# Side-chain substitutions in a minibinder against an HNH endonuclease

The surface this binder covered on its target, an HNH endonuclease, was mostly helical: a pair of exposed leucines among charged and polar side chains, with a loop alongside. The binder was a 63-residue miniprotein. All structures and binding effects described here were computed, and would need confirming by experiment.

Target sequence: MYKILNAQKTAANRLGVTIKPSRLKNKKLDVFKKGVKVASIGDIRYNDFHIYRKLEREGKVPKGTANERRNLYKLRHNQECRAKGTPGFYACNILW

Starting binder: MISFSEFIRQLSKLSGISEEDMKPMRKMLRRFHSKGGTPEQLAIYLKYEREGREPPVPLSNFQ

In the starting model, binder residues Ile17, Met25, Leu29, Leu42 and Leu46 gathered around target Leu75, while the binder's Tyr45, Leu46, Glu49 and Leu59 covered target Leu72. Each mutant was made from, and compared with, the best design so far, called the template.

## Met25Phe

After Met25Phe, the predicted affinity for the target was about the same. The methionine, in a binder loop, lay against target Asn71, Lys74 and Leu75, and phenylalanine reached the same residues. Elsewhere, binder Asp21 and Leu29 lost their packing against target Gln79 and Leu75, respectively. The ring apparently offered no net advantage, and the template was unchanged.

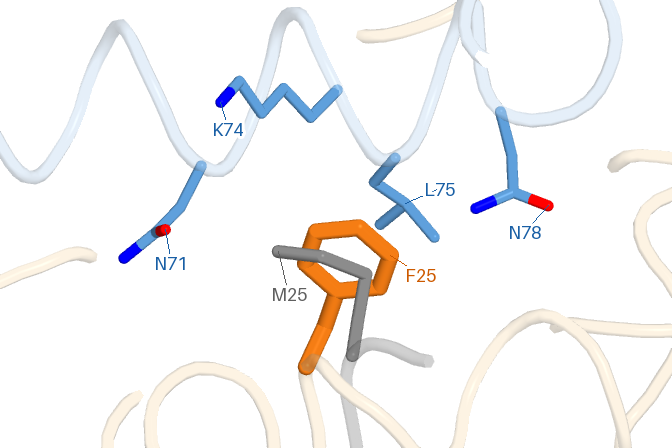
Met25Phe near target Asn71, Lys74, Leu75 and Asn78, with the old side chain in gray, the new one in orange and target residues in blue. Throughout, dashed lines are the polar contacts of just the one model drawn; some don't hold up in repeat predictions, and the text doesn't count them.

## Glu51Arg

The modelling suggested that Glu51Arg may have left the binder about as potent at binding as the template. Glutamate and arginine alike, at this site in the fourth helix, only grazed target Tyr46, which may explain why a charge reversal mattered so little. Binder Leu29 came off target Leu75, and binder Glu49 off target Leu72. The substitution was not kept.

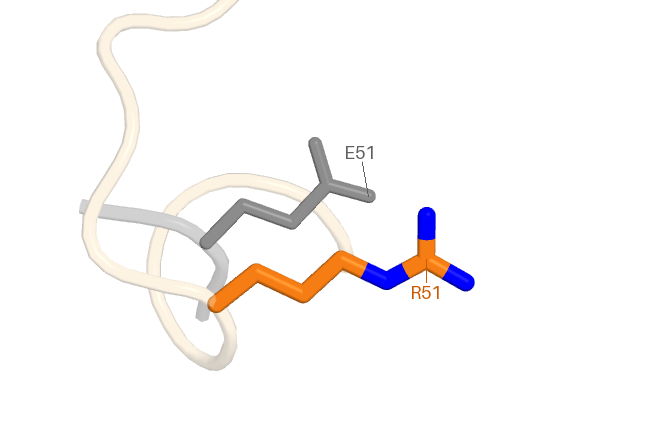
Glu51Arg, with no target residue near enough to be drawn.

## Met28Asn

Met28Asn probably left the binder holding the target far more tightly, according to the prediction. Methionine in the third helix had rested against target Asn71, which the shorter asparagine hardly reached. The gains came elsewhere: binder Pro24 met target Asn78, and binder Pro58 met target Pro62 and Thr65. Removing a long hydrophobic side chain beside a polar residue may have let the binder settle differently. This mutant became the template.

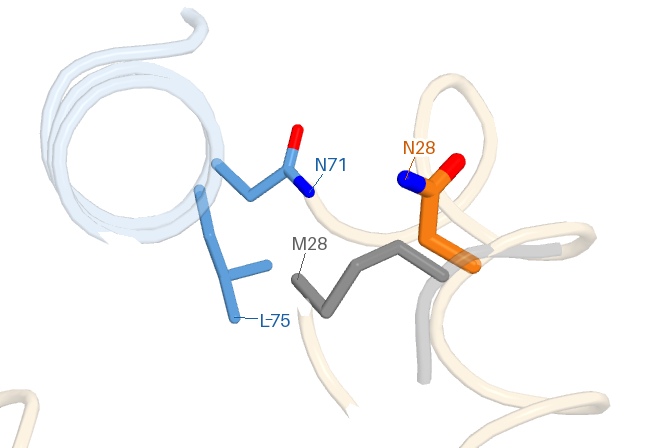
Met28Asn beside target Asn71 and Leu75.

## Leu46Met

Against the target, the Leu46Met mutant was predicted to perform far worse than the template. Leucine, on the binder's fourth helix, had bridged target Leu72 and Leu75; with methionine, no reliable bound arrangement emerged. Methionine is hydrophobic too, but unbranched and more flexible, so shape probably mattered here. Leucine stayed.

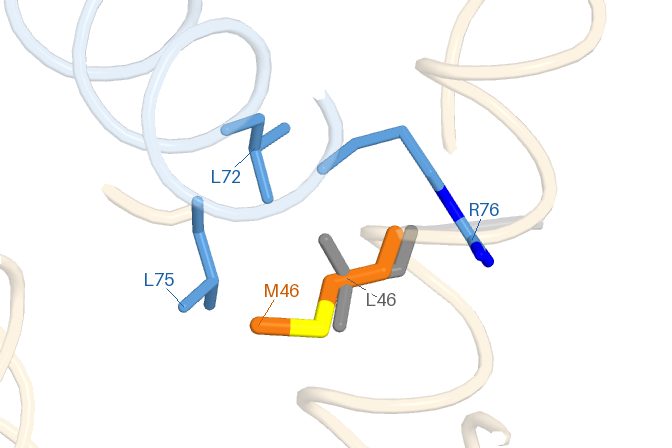
Leu46Met overlaid on the template's pose, with target Leu72, Leu75 and Arg76.

## Leu46Val

After Leu46Val, the computed affinity was far lower. The binder could not be placed with confidence, leaving no new contacts to inspect. Valine is shorter than leucine and less comfortable in a helix, and it may have failed to span target Leu72 and Leu75. The mutant was dropped.

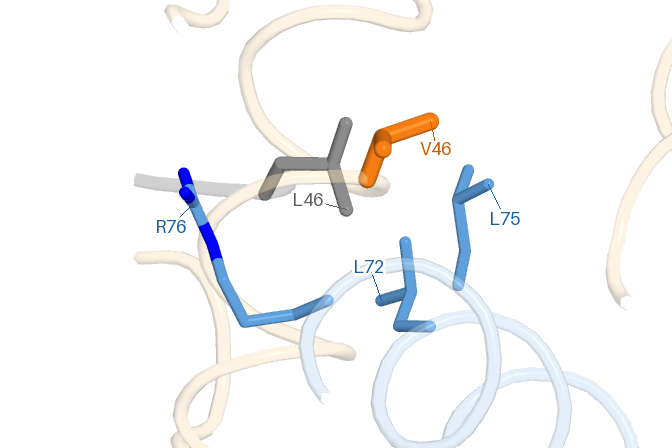
Leu46Val superimposed on the template's pose, facing target Leu72, Leu75 and Arg76.

## Met25Phe in the Asn28 background

Made on the template carrying Asn28, Met25Phe may have rendered the binder far less potent at binding, going by the prediction. Methionine here touched target Asn71 and Leu75, whereas the phenylalanine mutant had no dependable docking position. The same substitution had been neutral in the starting design, so perhaps the adjusted fit left less room for a rigid ring. Tolerance in one background did not transfer to another, and methionine was retained.

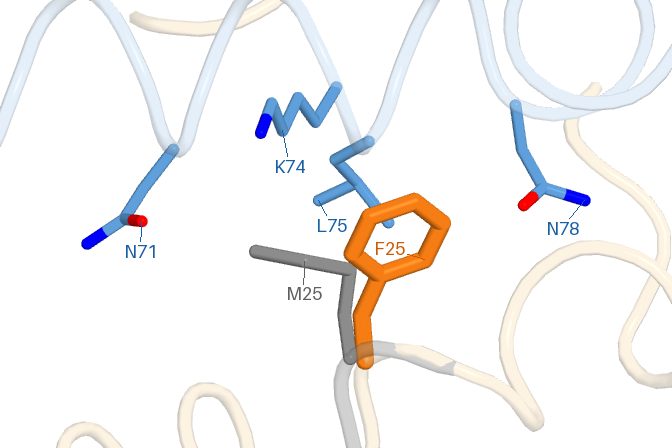
Met25Phe laid onto the template's pose, near target Asn71, Lys74, Leu75 and Asn78.

## Pro24Tyr

In the model, Pro24Tyr probably left the binder attached far less tightly. The loop proline had leaned on target Asn78, and with tyrosine the complex became uncertain. Replacing proline frees the backbone, and tyrosine adds considerable bulk; either could have unsettled this loop. The template stood.

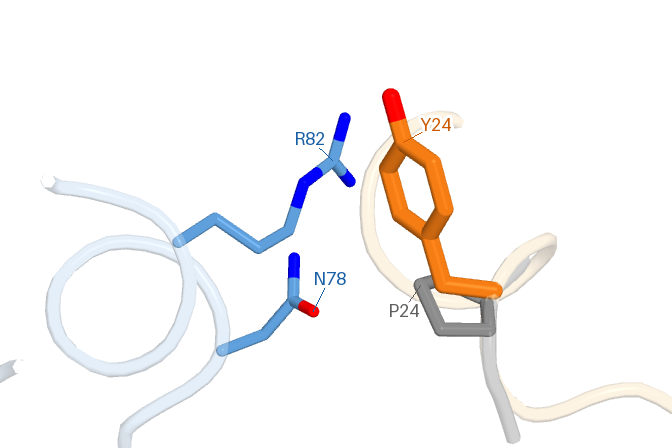
Pro24Tyr overlaid on the template's pose, beside target Asn78 and Arg82.

## Pro58Phe

The Pro58Phe mutant performed far worse against the target than the template did in the calculations. Proline, in the binder's C-terminal loop, had fitted against target Pro62 and Thr65, but phenylalanine found no consistent partner. Packing of binder Glu49 on target Leu72 and of binder Gln63 on target Glu68 also disappeared. The compact proline ring plausibly helped position the loop, and it was kept.

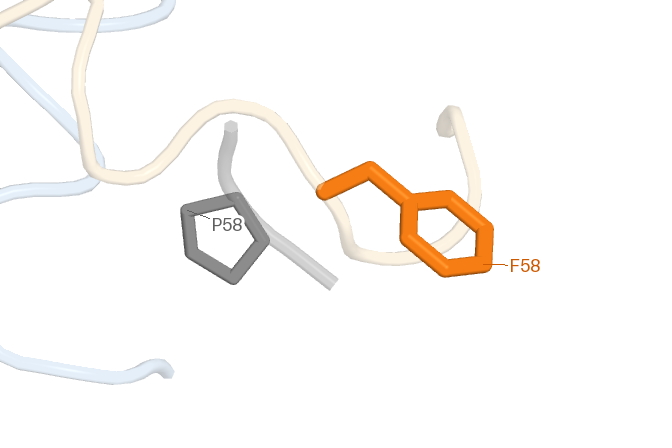
Pro58Phe with the earlier binder laid onto the new pose and no target residue close enough to draw.

## Pro55Tyr

After Pro55Tyr, the expected affinity was lower. This loop proline had touched target Arg69, and tyrosine extended that contact to target Glu68 and Leu72. Binder Asp21 gained a salt bridge to target Arg82, and binder Leu59 a backbone hydrogen bond to target Glu68.

However, binder Asp21 lost its backbone hydrogen bond to target Asn78, and binder Glu54 lost both its hydrogen bond and its packing with target Tyr52. The new contacts seemingly did not repay those losses, so the substitution was discarded.

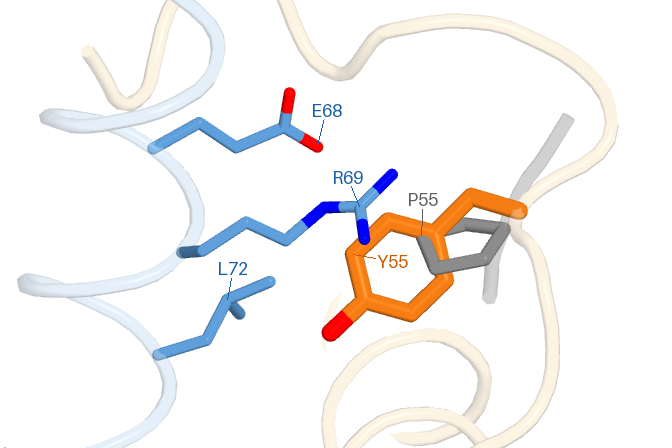
Pro55Tyr next to target Glu68, Arg69 and Leu72.

## Leu42Ile

Leu42Ile may have made the binder far less potent at binding than the template, the calculations indicated. Leucine in the fourth helix only brushed target Leu72 and Leu75, and isoleucine brushed just the latter. Farther away, binder Asp21 lost its backbone hydrogen bond to target Asn78, binder Pro24 left that same residue, and binder Glu49 left target Leu72. Moving the branch closer to the backbone may have disturbed the binder's own packing. Leucine remained.

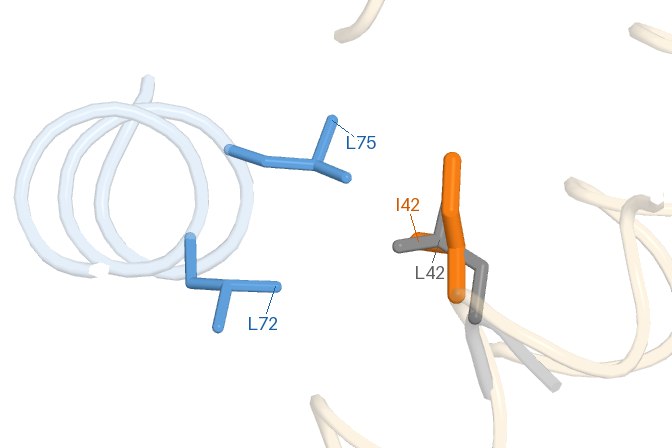
Leu42Ile near target Leu72 and Leu75.

## Leu46Tyr

By the computed estimate, Leu46Tyr probably left binding far weaker. Leucine's contacts with target Leu72 and Leu75 gave way to a complex that could not be modelled convincingly. Together with methionine and valine, the large, polar-tipped tyrosine suggested a site closely matched to leucine's size and branching. The template did not change.

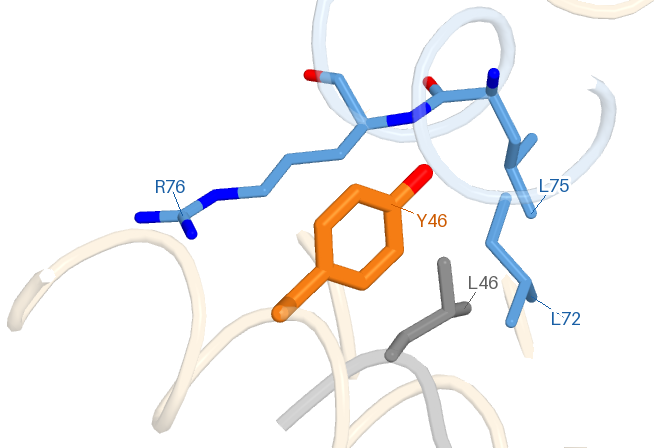
Leu46Tyr superimposed on the template's pose, with target Leu72, Leu75 and Arg76.

## Arg50Glu

Against the target, the Arg50Glu mutant was predicted to perform better than the template. Arginine in the fourth helix had put a positive charge beside target Arg76. Glutamate preserved the packing there and turned a likely repulsion into a salt bridge, the simplest explanation for the gain. Binder Leu59 also acquired a backbone hydrogen bond to target Glu68, although binder Pro58 and Gln63 slipped off target Thr65 and Glu68, respectively. Glu50 joined Asn28 in the new template.

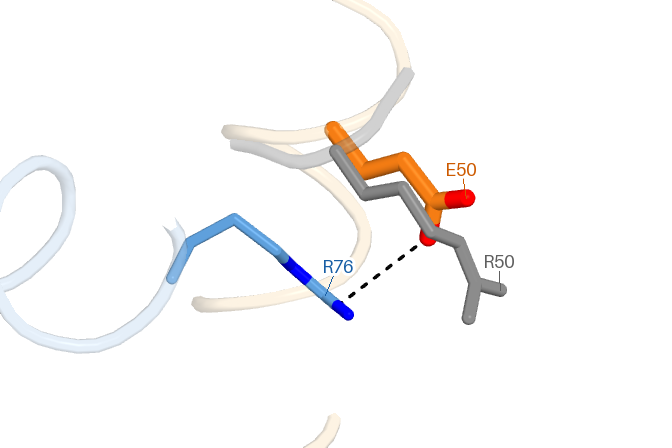
Arg50Glu opposite target Arg76.

## Leu59Arg

After Leu59Arg, the modelled affinity was far lower. The loop leucine had lain against target Glu68 and made a backbone hydrogen bond to it. Arginine instead formed a salt bridge with that glutamate, touched target Pro62 and hydrogen-bonded to the backbone of target Lys63. Binder Ser60 gained hydrogen bonds to target Glu68 and binder Phe62 reached target Leu75, while binder Gln63 left target Gly64. These mostly favorable-looking changes did not explain the result. The mutant was set aside.

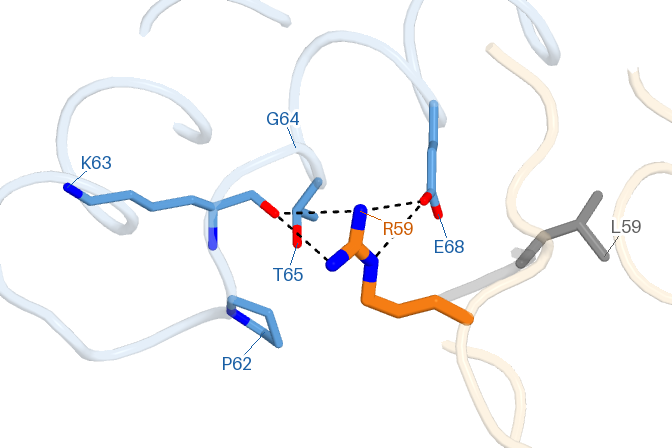
Leu59Arg among target Pro62, Lys63, Gly64, Thr65 and Glu68.

## Asn28Ser

Relative to the template, Asn28Ser may have lowered the binder's predicted binding potency. Serine, like asparagine, scarcely touched target Asn71, and binder Phe62 and Gln63 picked up packing on target Leu75 and Glu68, respectively. The contacts gave no clear reason for the decline, but being small and polar was evidently not the whole requirement at this position. Asparagine was retained.

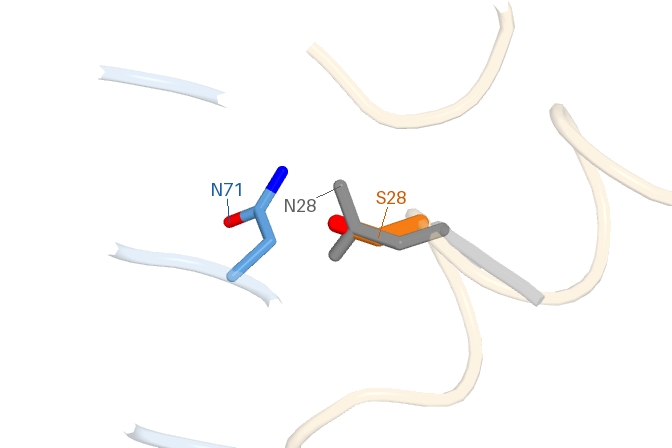
Asn28Ser beside target Asn71.

## Glu50Phe

Glu50Phe probably left the binder gripping the target far less tightly, as modelled. Glutamate had packed and paired with target Arg76, while the phenylalanine mutant yielded no trustworthy complex. Considering arginine too, the site seemed to reward an opposite charge, beyond the mere removal of a like one. Glutamate stayed.

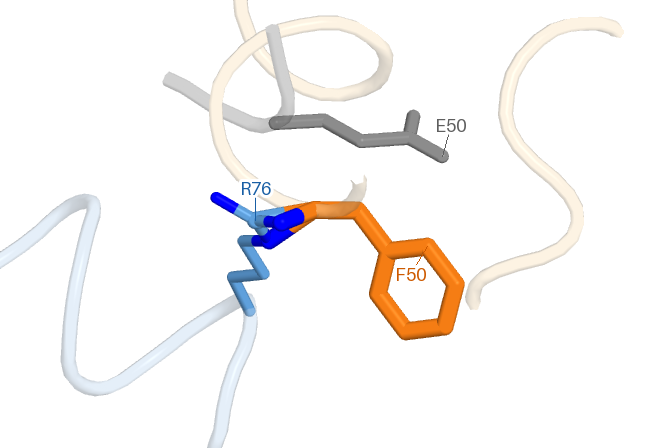
Glu50Phe with target Arg76.

## Phe62Thr

Against the target, the Phe62Thr mutant's computed performance was far worse than the template's. Phenylalanine, near the binder's C terminus, had covered target Asn71 and Leu72 and made a backbone hydrogen bond to that asparagine. With threonine, the binder's placement was unresolved. The backbone could in principle still have bonded, so losing the large hydrophobic ring was the likelier cause. The substitution was rejected.

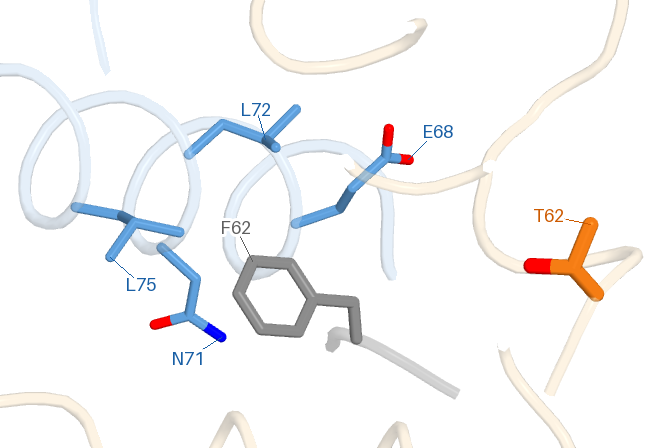
Phe62Thr laid onto the template's pose, with target Glu68, Asn71, Leu72 and Leu75.

## Met28Asn + Arg50Glu

The best design overall carried Met28Asn + Arg50Glu. It was predicted to bind far better than the starting binder, with a confidently modelled interface.

Final binder: MISFSEFIRQLSKLSGISEEDMKPMRKNLRRFHSKGGTPEQLAIYLKYEEEGREPPVPLSNFQ

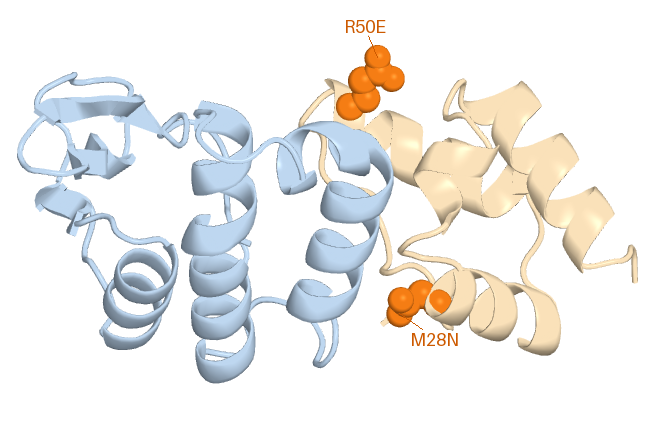
The whole final complex, with the target in pale blue, the binder in pale orange and the Met28Asn + Arg50Glu side chains as orange spheres.

## What the target wanted from a binder

The predictions favored a closely fitted hydrophobic cover over the target's leucine pair. Binder Ile17, Met22, Met25 and Leu29 surrounded target Leu75, binder Tyr45 and Phe62 supplied rings against target Leu72, and binder Leu46 spanned both. Leucine was preferred to every alternative tried at binder positions 42 and 46.

Around that center, they favored complementary polar side chains: binder Glu50 against target Arg76, binder Glu54 against target Arg69 and Tyr52, and binder Asp21 against target Gln79, though positions 21 and 54 were never varied. At binder position 28, asparagine did better than methionine or serine despite hardly touching the target.

The predictions argued against aromatic replacements for binder prolines 24, 55 and 58, phenylalanine at 25 once Asn28 was present, arginine or phenylalanine at 50, arginine in place of Leu59, and threonine in place of Phe62. Extra contacts alone were a poor guide, since both Pro55Tyr and Leu59Arg reached more of the target yet were predicted to bind less well.